Designing a minibinder against a putative WhiE II homolog

How do you hold on to a protein surface made largely of prolines, exposed backbone and scattered charges? Proline rings offer small nonpolar patches, backbone needs well-aimed hydrogen bonds, and acidic and basic side chains lie close together. That was the problem posed by this site on a putative bacterial WhiE II homolog, and the binder facing it was a 65-residue miniprotein. All the structures and outcomes here came from computational prediction and assessment of the interface, with nothing measured.

Target sequence: MTTETPRIIHVDDAPPNRKRGGDLRAMLTPPAVGATSGFMGVAIIEPGDRIGEHYHPYSEEFVFVVAGELEVDLDGVTRPLRPDQGLMIPIGMRHRFRNVGSTEARMVFHLGPLAPRPELGHVDTEETGAEAGPPEPAGAAS

Starting binder: MINFTDANYQEFEQAIQWYYEYGDDDEESAEKIWRLLLSQNGLSEEDISFDEFLELLKEAAFRLQ

Modelled complex:
Amino acid sequence: MTTETPRIIHVDDAPPNRKRGGDLRAMLTPPAVGATSGFMGVAIIEPGDRIGEHYHPYSEEFVFVVAGELEVDLDGVTRPLRPDQGLMIPIGMRHRFRNVGSTEARMVFHLGPLAPRPELGHVDTEETGAEAGPPEPAGAAS
Amino acid sequence: MINFTDANYQEFEQAIQWYYEYGDDDEESAEKIWRLLLSQNGLSEEDISFDEFLELLKEAAFRLQ
Repeated sequence: MTTETPRIIHVDDAPPNRKRGGDLRAMLTPPAVGATSGFMGVAIIEPGDRIGEHYHPYSEEFVFVVAGELEVDLDGVTRPLRPDQGLMIPIGMRHRFRNVGSTEARMVFHLGPLAPRPELGHVDTEETGAEAGPPEPAGAAS
Repeated sequence: MINFTDANYQEFEQAIQWYYEYGDDDEESAEKIWRLLLSQNGLSEEDISFDEFLELLKEAAFRLQ
């Protein structure tokens, strides 16, 4: 695989991922654009919704808030996040984002370095069963 | 239509697994992954149709078990 001219990706062309809550649009990824050092996307979070708690065992996560009023839990400690603010979340730190405002929130996220394989890139840490409706599926990472 | 060898299949499977891990399990996500994969590889719908891509996605999901 080679790329000769960098491609420009619109967020609407990225696949949605709602598995962890919100709408996570991983856009600038190894398969989409040939990225080697990390990947970048946009999180879109509706009022009252959240990105469930998780951590990244291989990657630092850099975020920049574009719009909306967010709170972030960092190893259980809640901090506000507002537009034009940035945050770097260290490797292994558990984090959760909540939209506490009344309008759509958007934040850019970048993870780097890449995990060795994509399924190793995150570990969900929301309490199992506490958030589920029907019987809980087996404990696989997502 | 593309002829798959073991090496081509493994490269595409890795890319599909990446998007499968970070995308929803529905046709909207599958179509977007398919289009991005075609674009990244300089391929067209004539090389890999969406129906063929869905079969590759099912194969990759089976192997991830």

At the start, the binder's first helix laid W18, Y19 and Y22 against a surface that included the target's P30, P31, F39 and P118. The following loop and second helix ran along target residues D12 to K19. Each step mutated the best design so far, which we will call the parent.

Step 1. Relative to the parent, W18L with S39W weakened the predicted association with the target. The binder's W18 had spanned the target's T29, P30, P31, F39 and P118, while its S39, in the second helix, had hydrogen-bonded to target R7. The variant could not be placed reliably. Shrinking a broad ring and crowding a small polar position were both plausible causes, and the parent was kept.

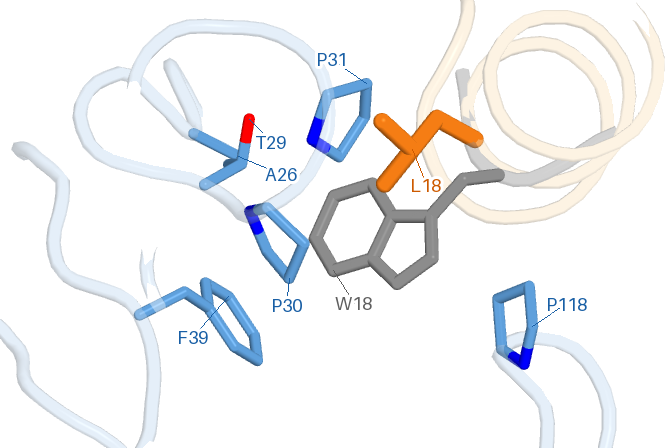
W18L near target P30, P31, F39 and P118, with the variant laid onto the earlier design's pose; the old side chain is gray, the new one orange and the target's residues blue. These views use one predicted model apiece and draw its polar contacts as dashes; the text follows the consensus of the predictions, so the two can differ.

Step 2. Modelled engagement of the target by the E21K, Q40A variant persisted essentially unchanged. At the end of the binder's first helix, E21 had touched target P118, E119 and H122, whereas lysine reached only E119. In the second helix, alanine met target A32 as glutamine had. Putting a positive charge beside E119 brought no evident net gain, and neither mutation was kept.

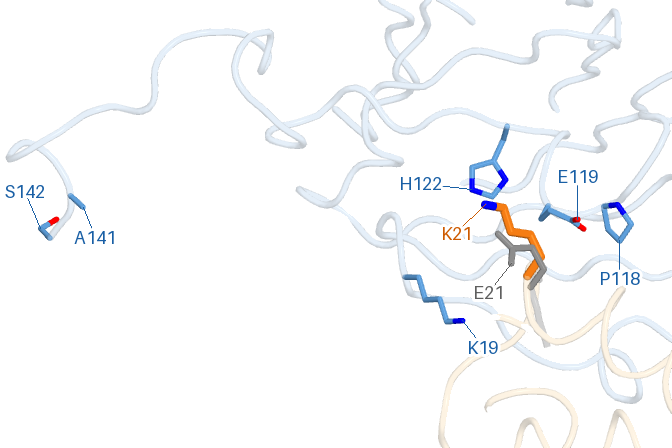
E21K beside target P118, E119 and H122.

Step 3. Y19F with K32R appeared in the model to impair binding. The binder's Y19 had rested against target P15 and P31 and hydrogen-bonded to T29. Its K32, in the second helix, had bonded to the backbone of target D12. No dependable pose emerged, so we could not tell whether the missing hydroxyl or the bulkier guanidinium group was responsible. The parent stayed.

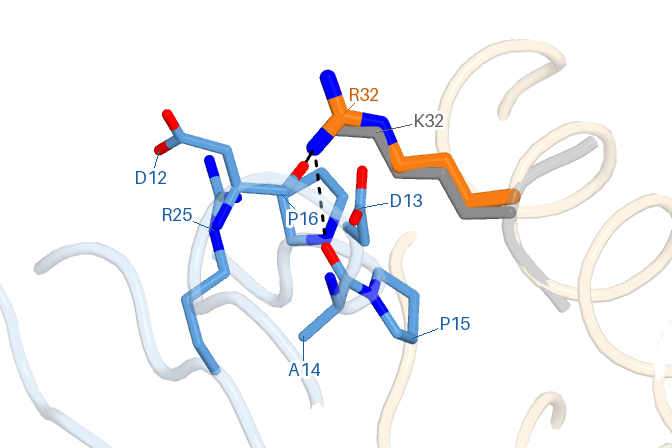
K32R with target residues D12 to P16 and R25.

Step 4. Once G23A was in the sequence, predicted affinity was much higher. This residue, in the loop between the binder's helices, kept its backbone hydrogen bond to target K19, and its new methyl group settled against target P15. Elsewhere, binder W18 gained contact with target A26, and binder L37 with target P31. The methyl probably filled a small nonpolar gap, and may also have stiffened the loop. This variant became the parent.

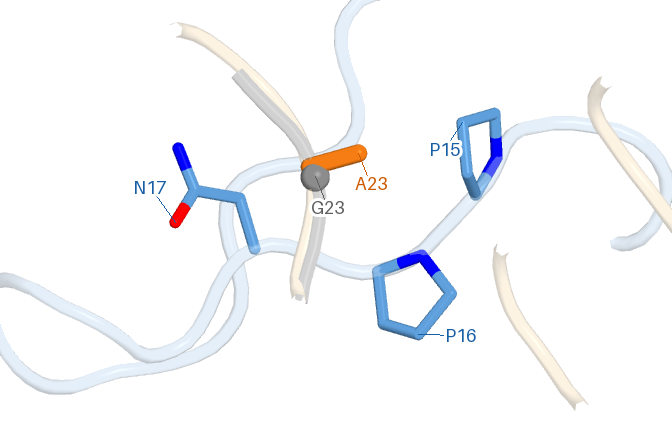
G23A beside target P15, P16 and N17.

Step 5. A7E with S29A favored binding in the prediction. Binder position 7, in the first helix, had no lasting contact with the target before or after. In the second helix, the parent's S29 only grazed target P15 and P16, while alanine sat against P16, and binder E28 gained a salt bridge to target R18. A methyl plausibly suited the proline ring better than a hydroxyl did, although the pairing left the credit unassigned. Both mutations were carried forward.

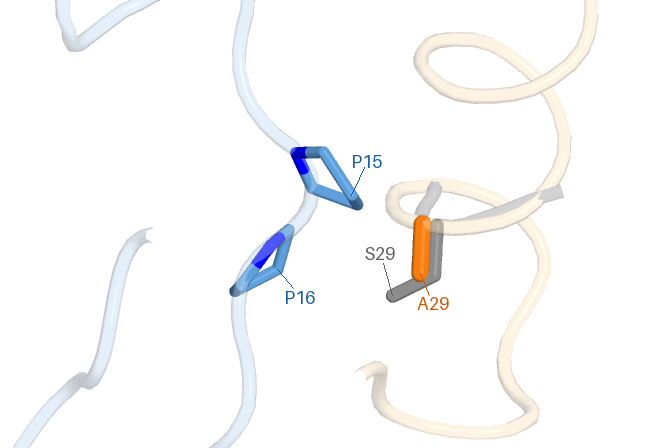
S29A beside target P15 and P16.

Step 6. Against the target, the W18F, Q40A variant was predicted to perform on par with the parent. Phenylalanine covered the same target patch as the binder's tryptophan, except for A26. Alanine at binder position 40 stayed against target A32 but gave up contact with V33 and a hydrogen bond to R7. A smaller nonpolar aromatic ring seemed adequate for the patch, but the parent was retained.

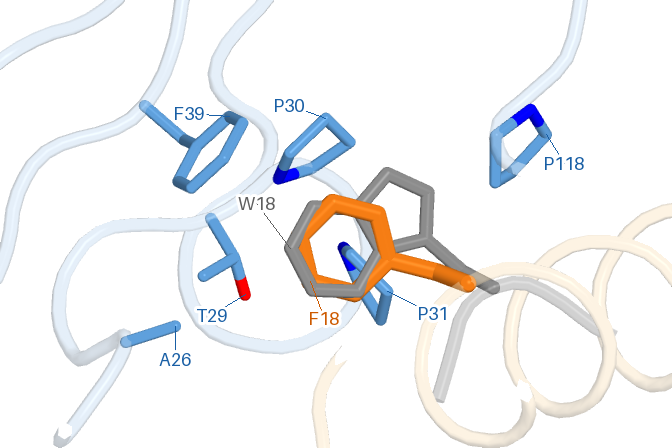
W18F among target A26, T29, P30, P31, F39 and P118.

Step 7. Relative to the parent, W18Y with E21R greatly weakened the predicted association. The binder's W18 had occupied the largely nonpolar patch around target P30, P31 and F39, and its E21 had lain against target P118 and E119. The variant found no trustworthy placement. Since phenylalanine had been tolerated, burying tyrosine's hydroxyl was one possible cost, but the arginine could also have been responsible. Both were discarded.

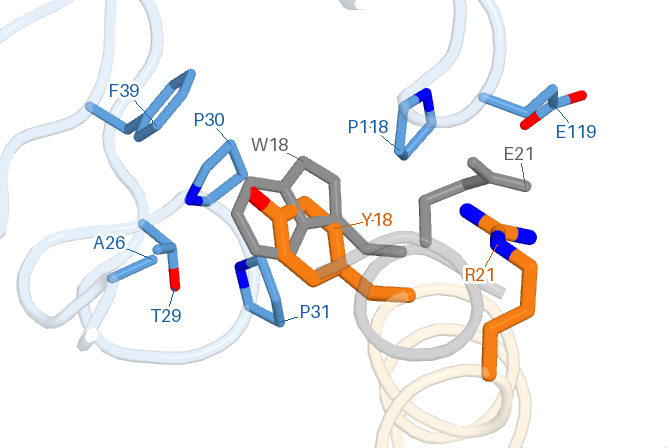
W18Y and E21R with target P30, P31, F39, P118 and E119.

Step 8. Computed engagement of the target by the A15I, D24S variant waned. Isoleucine in the binder's first helix touched target P31, as alanine had. In the loop, serine preserved D24's hydrogen bonds to the backbone of target P16 and R18, but lost its close fit along P16 to R18 and its salt bridge to R18. Binder D26 took up a bridge to that arginine, apparently without making up the difference, though isoleucine's bulk may also have hurt. The parent stayed.

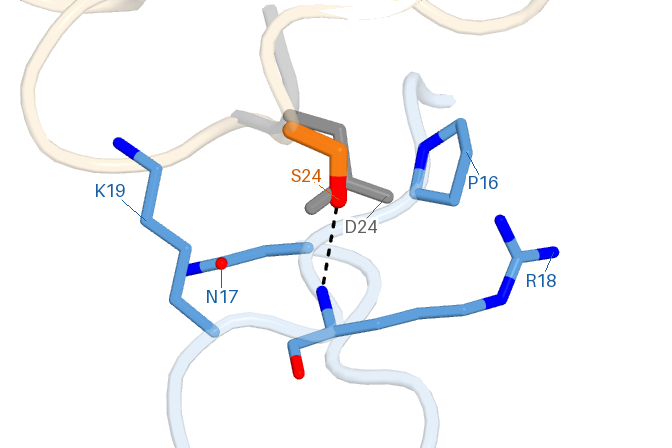
D24S beside target P16, N17, R18 and K19.

Step 9. E28D with L36A appeared to impair modelled binding severely. Both shortened side chains in the binder's second helix. Aspartate hardly reached target P16 and lost glutamate's salt bridge to R18, while alanine lost leucine's contact with target I9. The hydrogen bonds from binder Y19 to target T29 and from binder Q40 to target R7 also disappeared. Reach seemed to matter at one or both positions, and the pair was dropped.

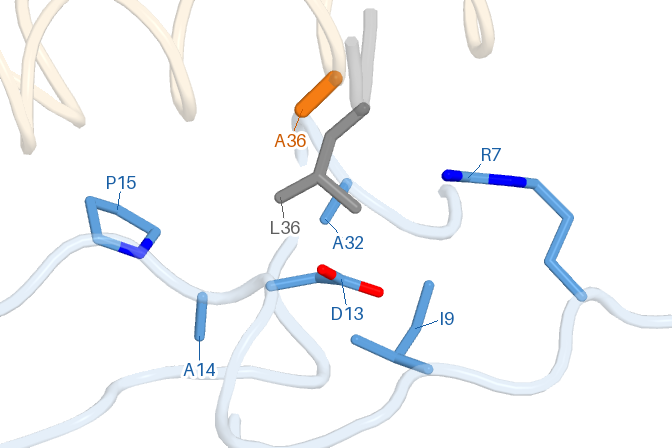
L36A near target R7, I9, P15 and A32.

Step 10. Once K32Q was in the sequence, predicted affinity was much lower. The binder's lysine had stretched along target D13, A14 and P15 and bonded to the D12 backbone, despite the like charge of target R25 nearby. Glutamine kept that bond and added another to the A14 backbone, but lost contact with D13. Lysine's reach and its charge near the target's aspartates probably outweighed any repulsion from R25, and it was retained.

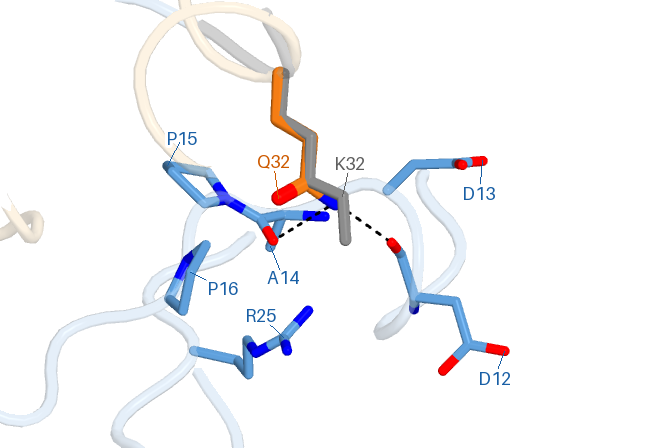
K32Q with target residues D12 to P16 and R25.

Step 11. A29V with L37D, both in the binder's second helix, strongly disfavored predicted binding. A29 had sat against target P16 and L37 against target P31, and the variant could not be positioned with any certainty. A branched side chain may have crowded the first proline, while a carboxylate would have been a poor partner for the second. Neither was kept.

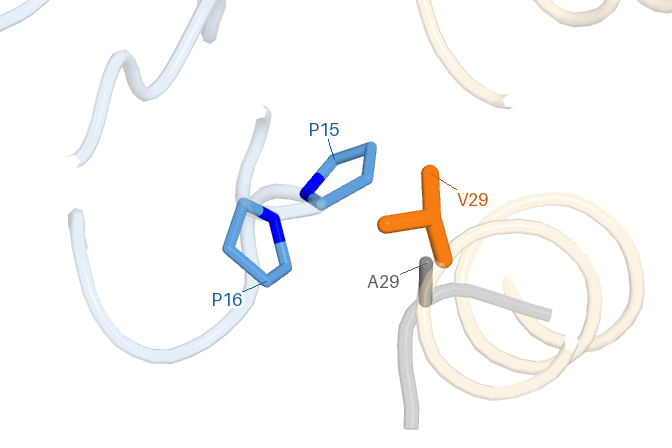
A29V beside target P15 and P16.

Step 12. Against the target, the A15G, D47N variant was predicted to perform better than the parent. Glycine in the binder's first helix only brushed target P31, which alanine had touched directly. Binder position 47, in a loop, made no persistent contact as either residue. These contacts did not explain the gain, and neither mutation could be credited alone. Both entered the new parent.

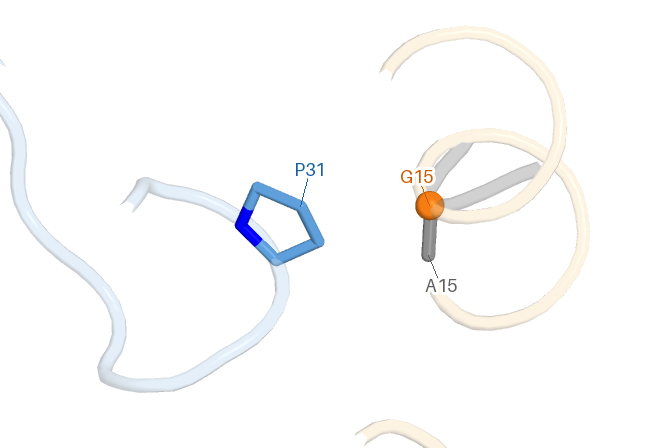
A15G beside target P31.

Step 13. Relative to the parent, K32Q with Q40L sharply weakened the computed association. Glutamine at binder position 32 again bonded to the backbone of target D12 and A14 and lost contact with D13. Leucine at position 40 touched target R7 and A32 but could not form the hydrogen bond to R7. Binder E28 and L37 also slipped from their target prolines. K32Q alone had caused a large loss in step 10, making it the likelier cause, and the parent stayed.

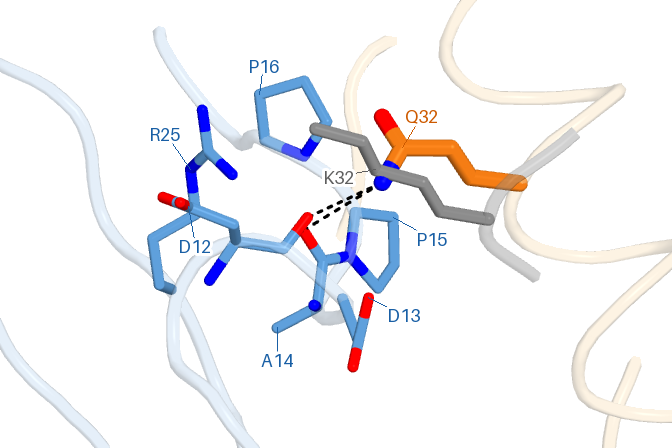
K32Q near target D12, D13, A14, P15 and R25.

Step 14. Predicted engagement of the target by the A29V variant waned. Valine touched target P15 as well as P16, but its neighbors paid for it: binder E28 lost contact with target P16, and binder K32 with target D13 and A14. New contacts elsewhere, including a hydrogen bond from binder E21 to target H122, did not compensate. The larger side chain probably nudged the second helix away from its best fit, so alanine remained.

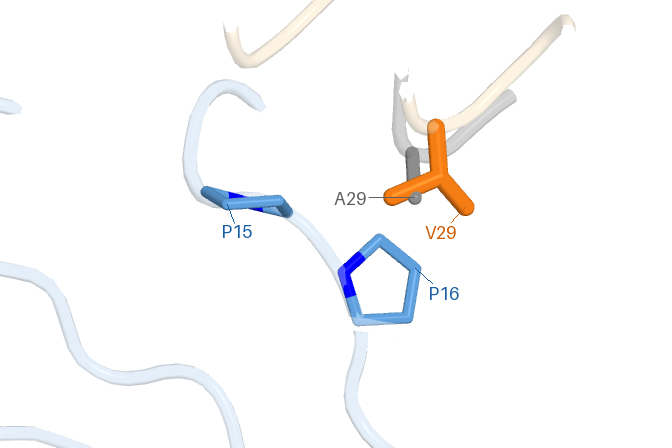
A29V against target P15 and P16.

Step 15. Y19R with E28M appeared to impair predicted binding markedly. Arginine at binder position 19 lost tyrosine's contacts with target P15 and P31 and its hydrogen bond to T29, merely skimming target K19. Methionine at position 28 scarcely touched target P16 and could not form the salt bridge to R18. Each mutation removed a well-matched partner, so either could have driven the loss. Both were discarded.

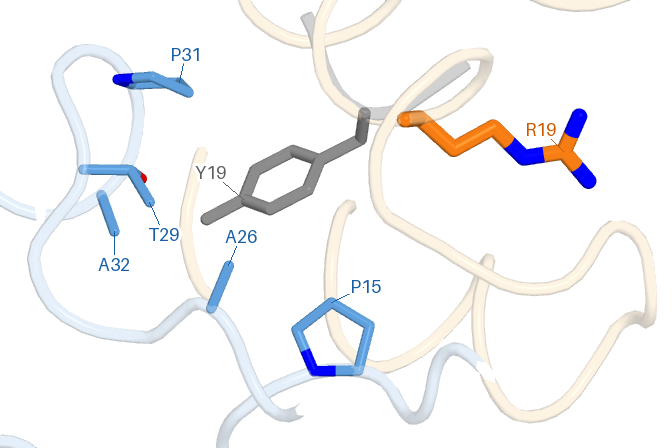
Y19R near target P15, T29 and P31.

Step 16. Once Q40A alone was in the sequence, predicted affinity was about the same. The binder's alanine kept contact with target A32, but lost V33 and the hydrogen bond to R7. That bond apparently contributed little, perhaps because water could satisfy both partners about as well. The parent was unchanged.

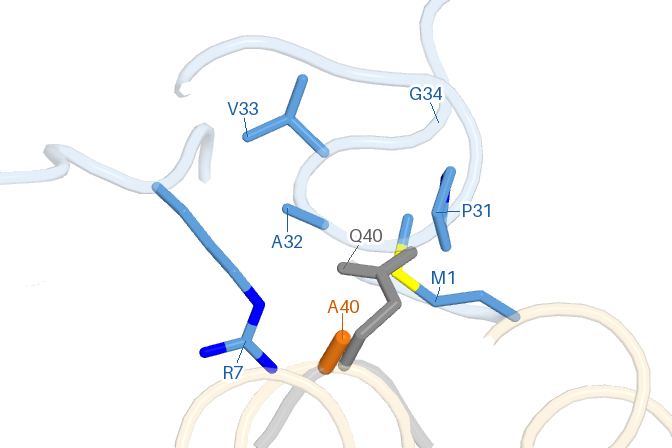
Q40A near target R7, A32 and V33.

Step 17. I2G with Q40A favored modelled binding. Position 2, near the binder's amino terminus, had no stable contact with the target either way, and alanine at position 40 again touched only target A32. Binder Y22 even lost its hydrogen bond to the backbone of target P118 and its contact with H122. Because Q40A alone had been neutral on this parent, the gain pointed to I2G or the combination, for reasons the contacts did not reveal. Both were kept.

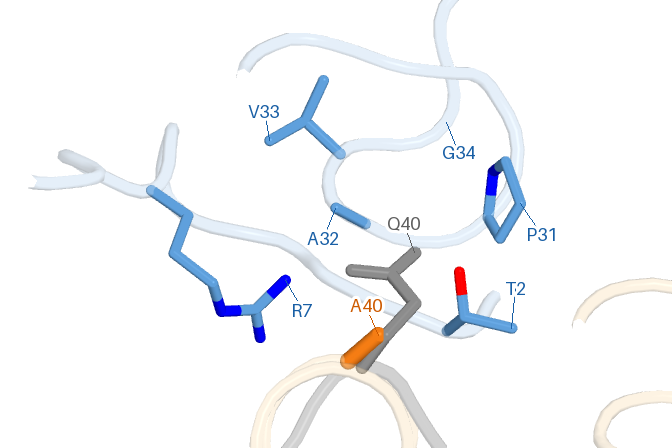
Q40A with target R7, P31, A32 and V33.

That variant was the best design overall, carrying I2G, A7E, A15G, G23A, S29A, Q40A and D47N. Its interface was modelled with confidence, and its predicted binding was far better than that of the starting design.

Final binder: MGNFTDENYQEFEQGIQWYYEYADDDEEAAEKIWRLLLSANGLSEENISFDEFLELLKEAAFRLQ

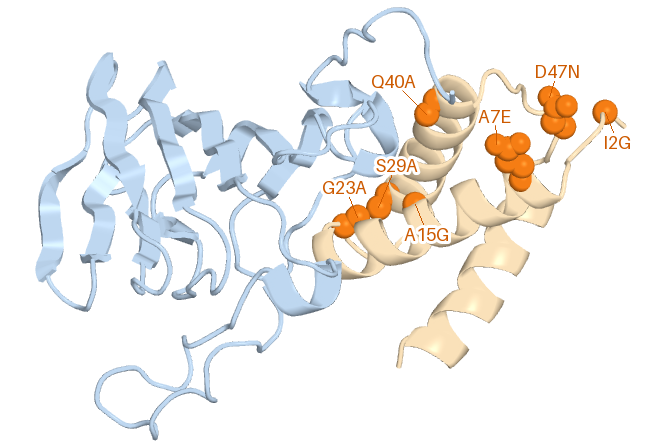
The final complex, with the target pale blue, the binder pale orange and the side chains that differ from the start shown as orange spheres.

So what did this target want? The predictions favored nonpolar cover for its prolines, sized to the space available. Binder position 18 suited tryptophan or phenylalanine over target P30, P31, F39 and P118. Y19 bridged target P15 and P31 while bonding to T29, and Y22, I33, L36 and L37 completed the nonpolar face. Against target P15 and P16, alanine was favored at binder positions 23 and 29, with G23A giving the clearest single gain.

Around that face, the predictions favored keeping the binder's acidic D24 and E28 near target R18, and lysine at position 32 beside target D12 and D13. Binder position 40 needed no more than alanine. The clearest things to avoid were glutamine at 32 and valine at 29. Variants that put leucine or tyrosine at 18, replaced Y19, D24 or E28, shortened L36 or placed a charge at 37 also fared worse in the predictions, though each carried a second mutation that may have shared the blame.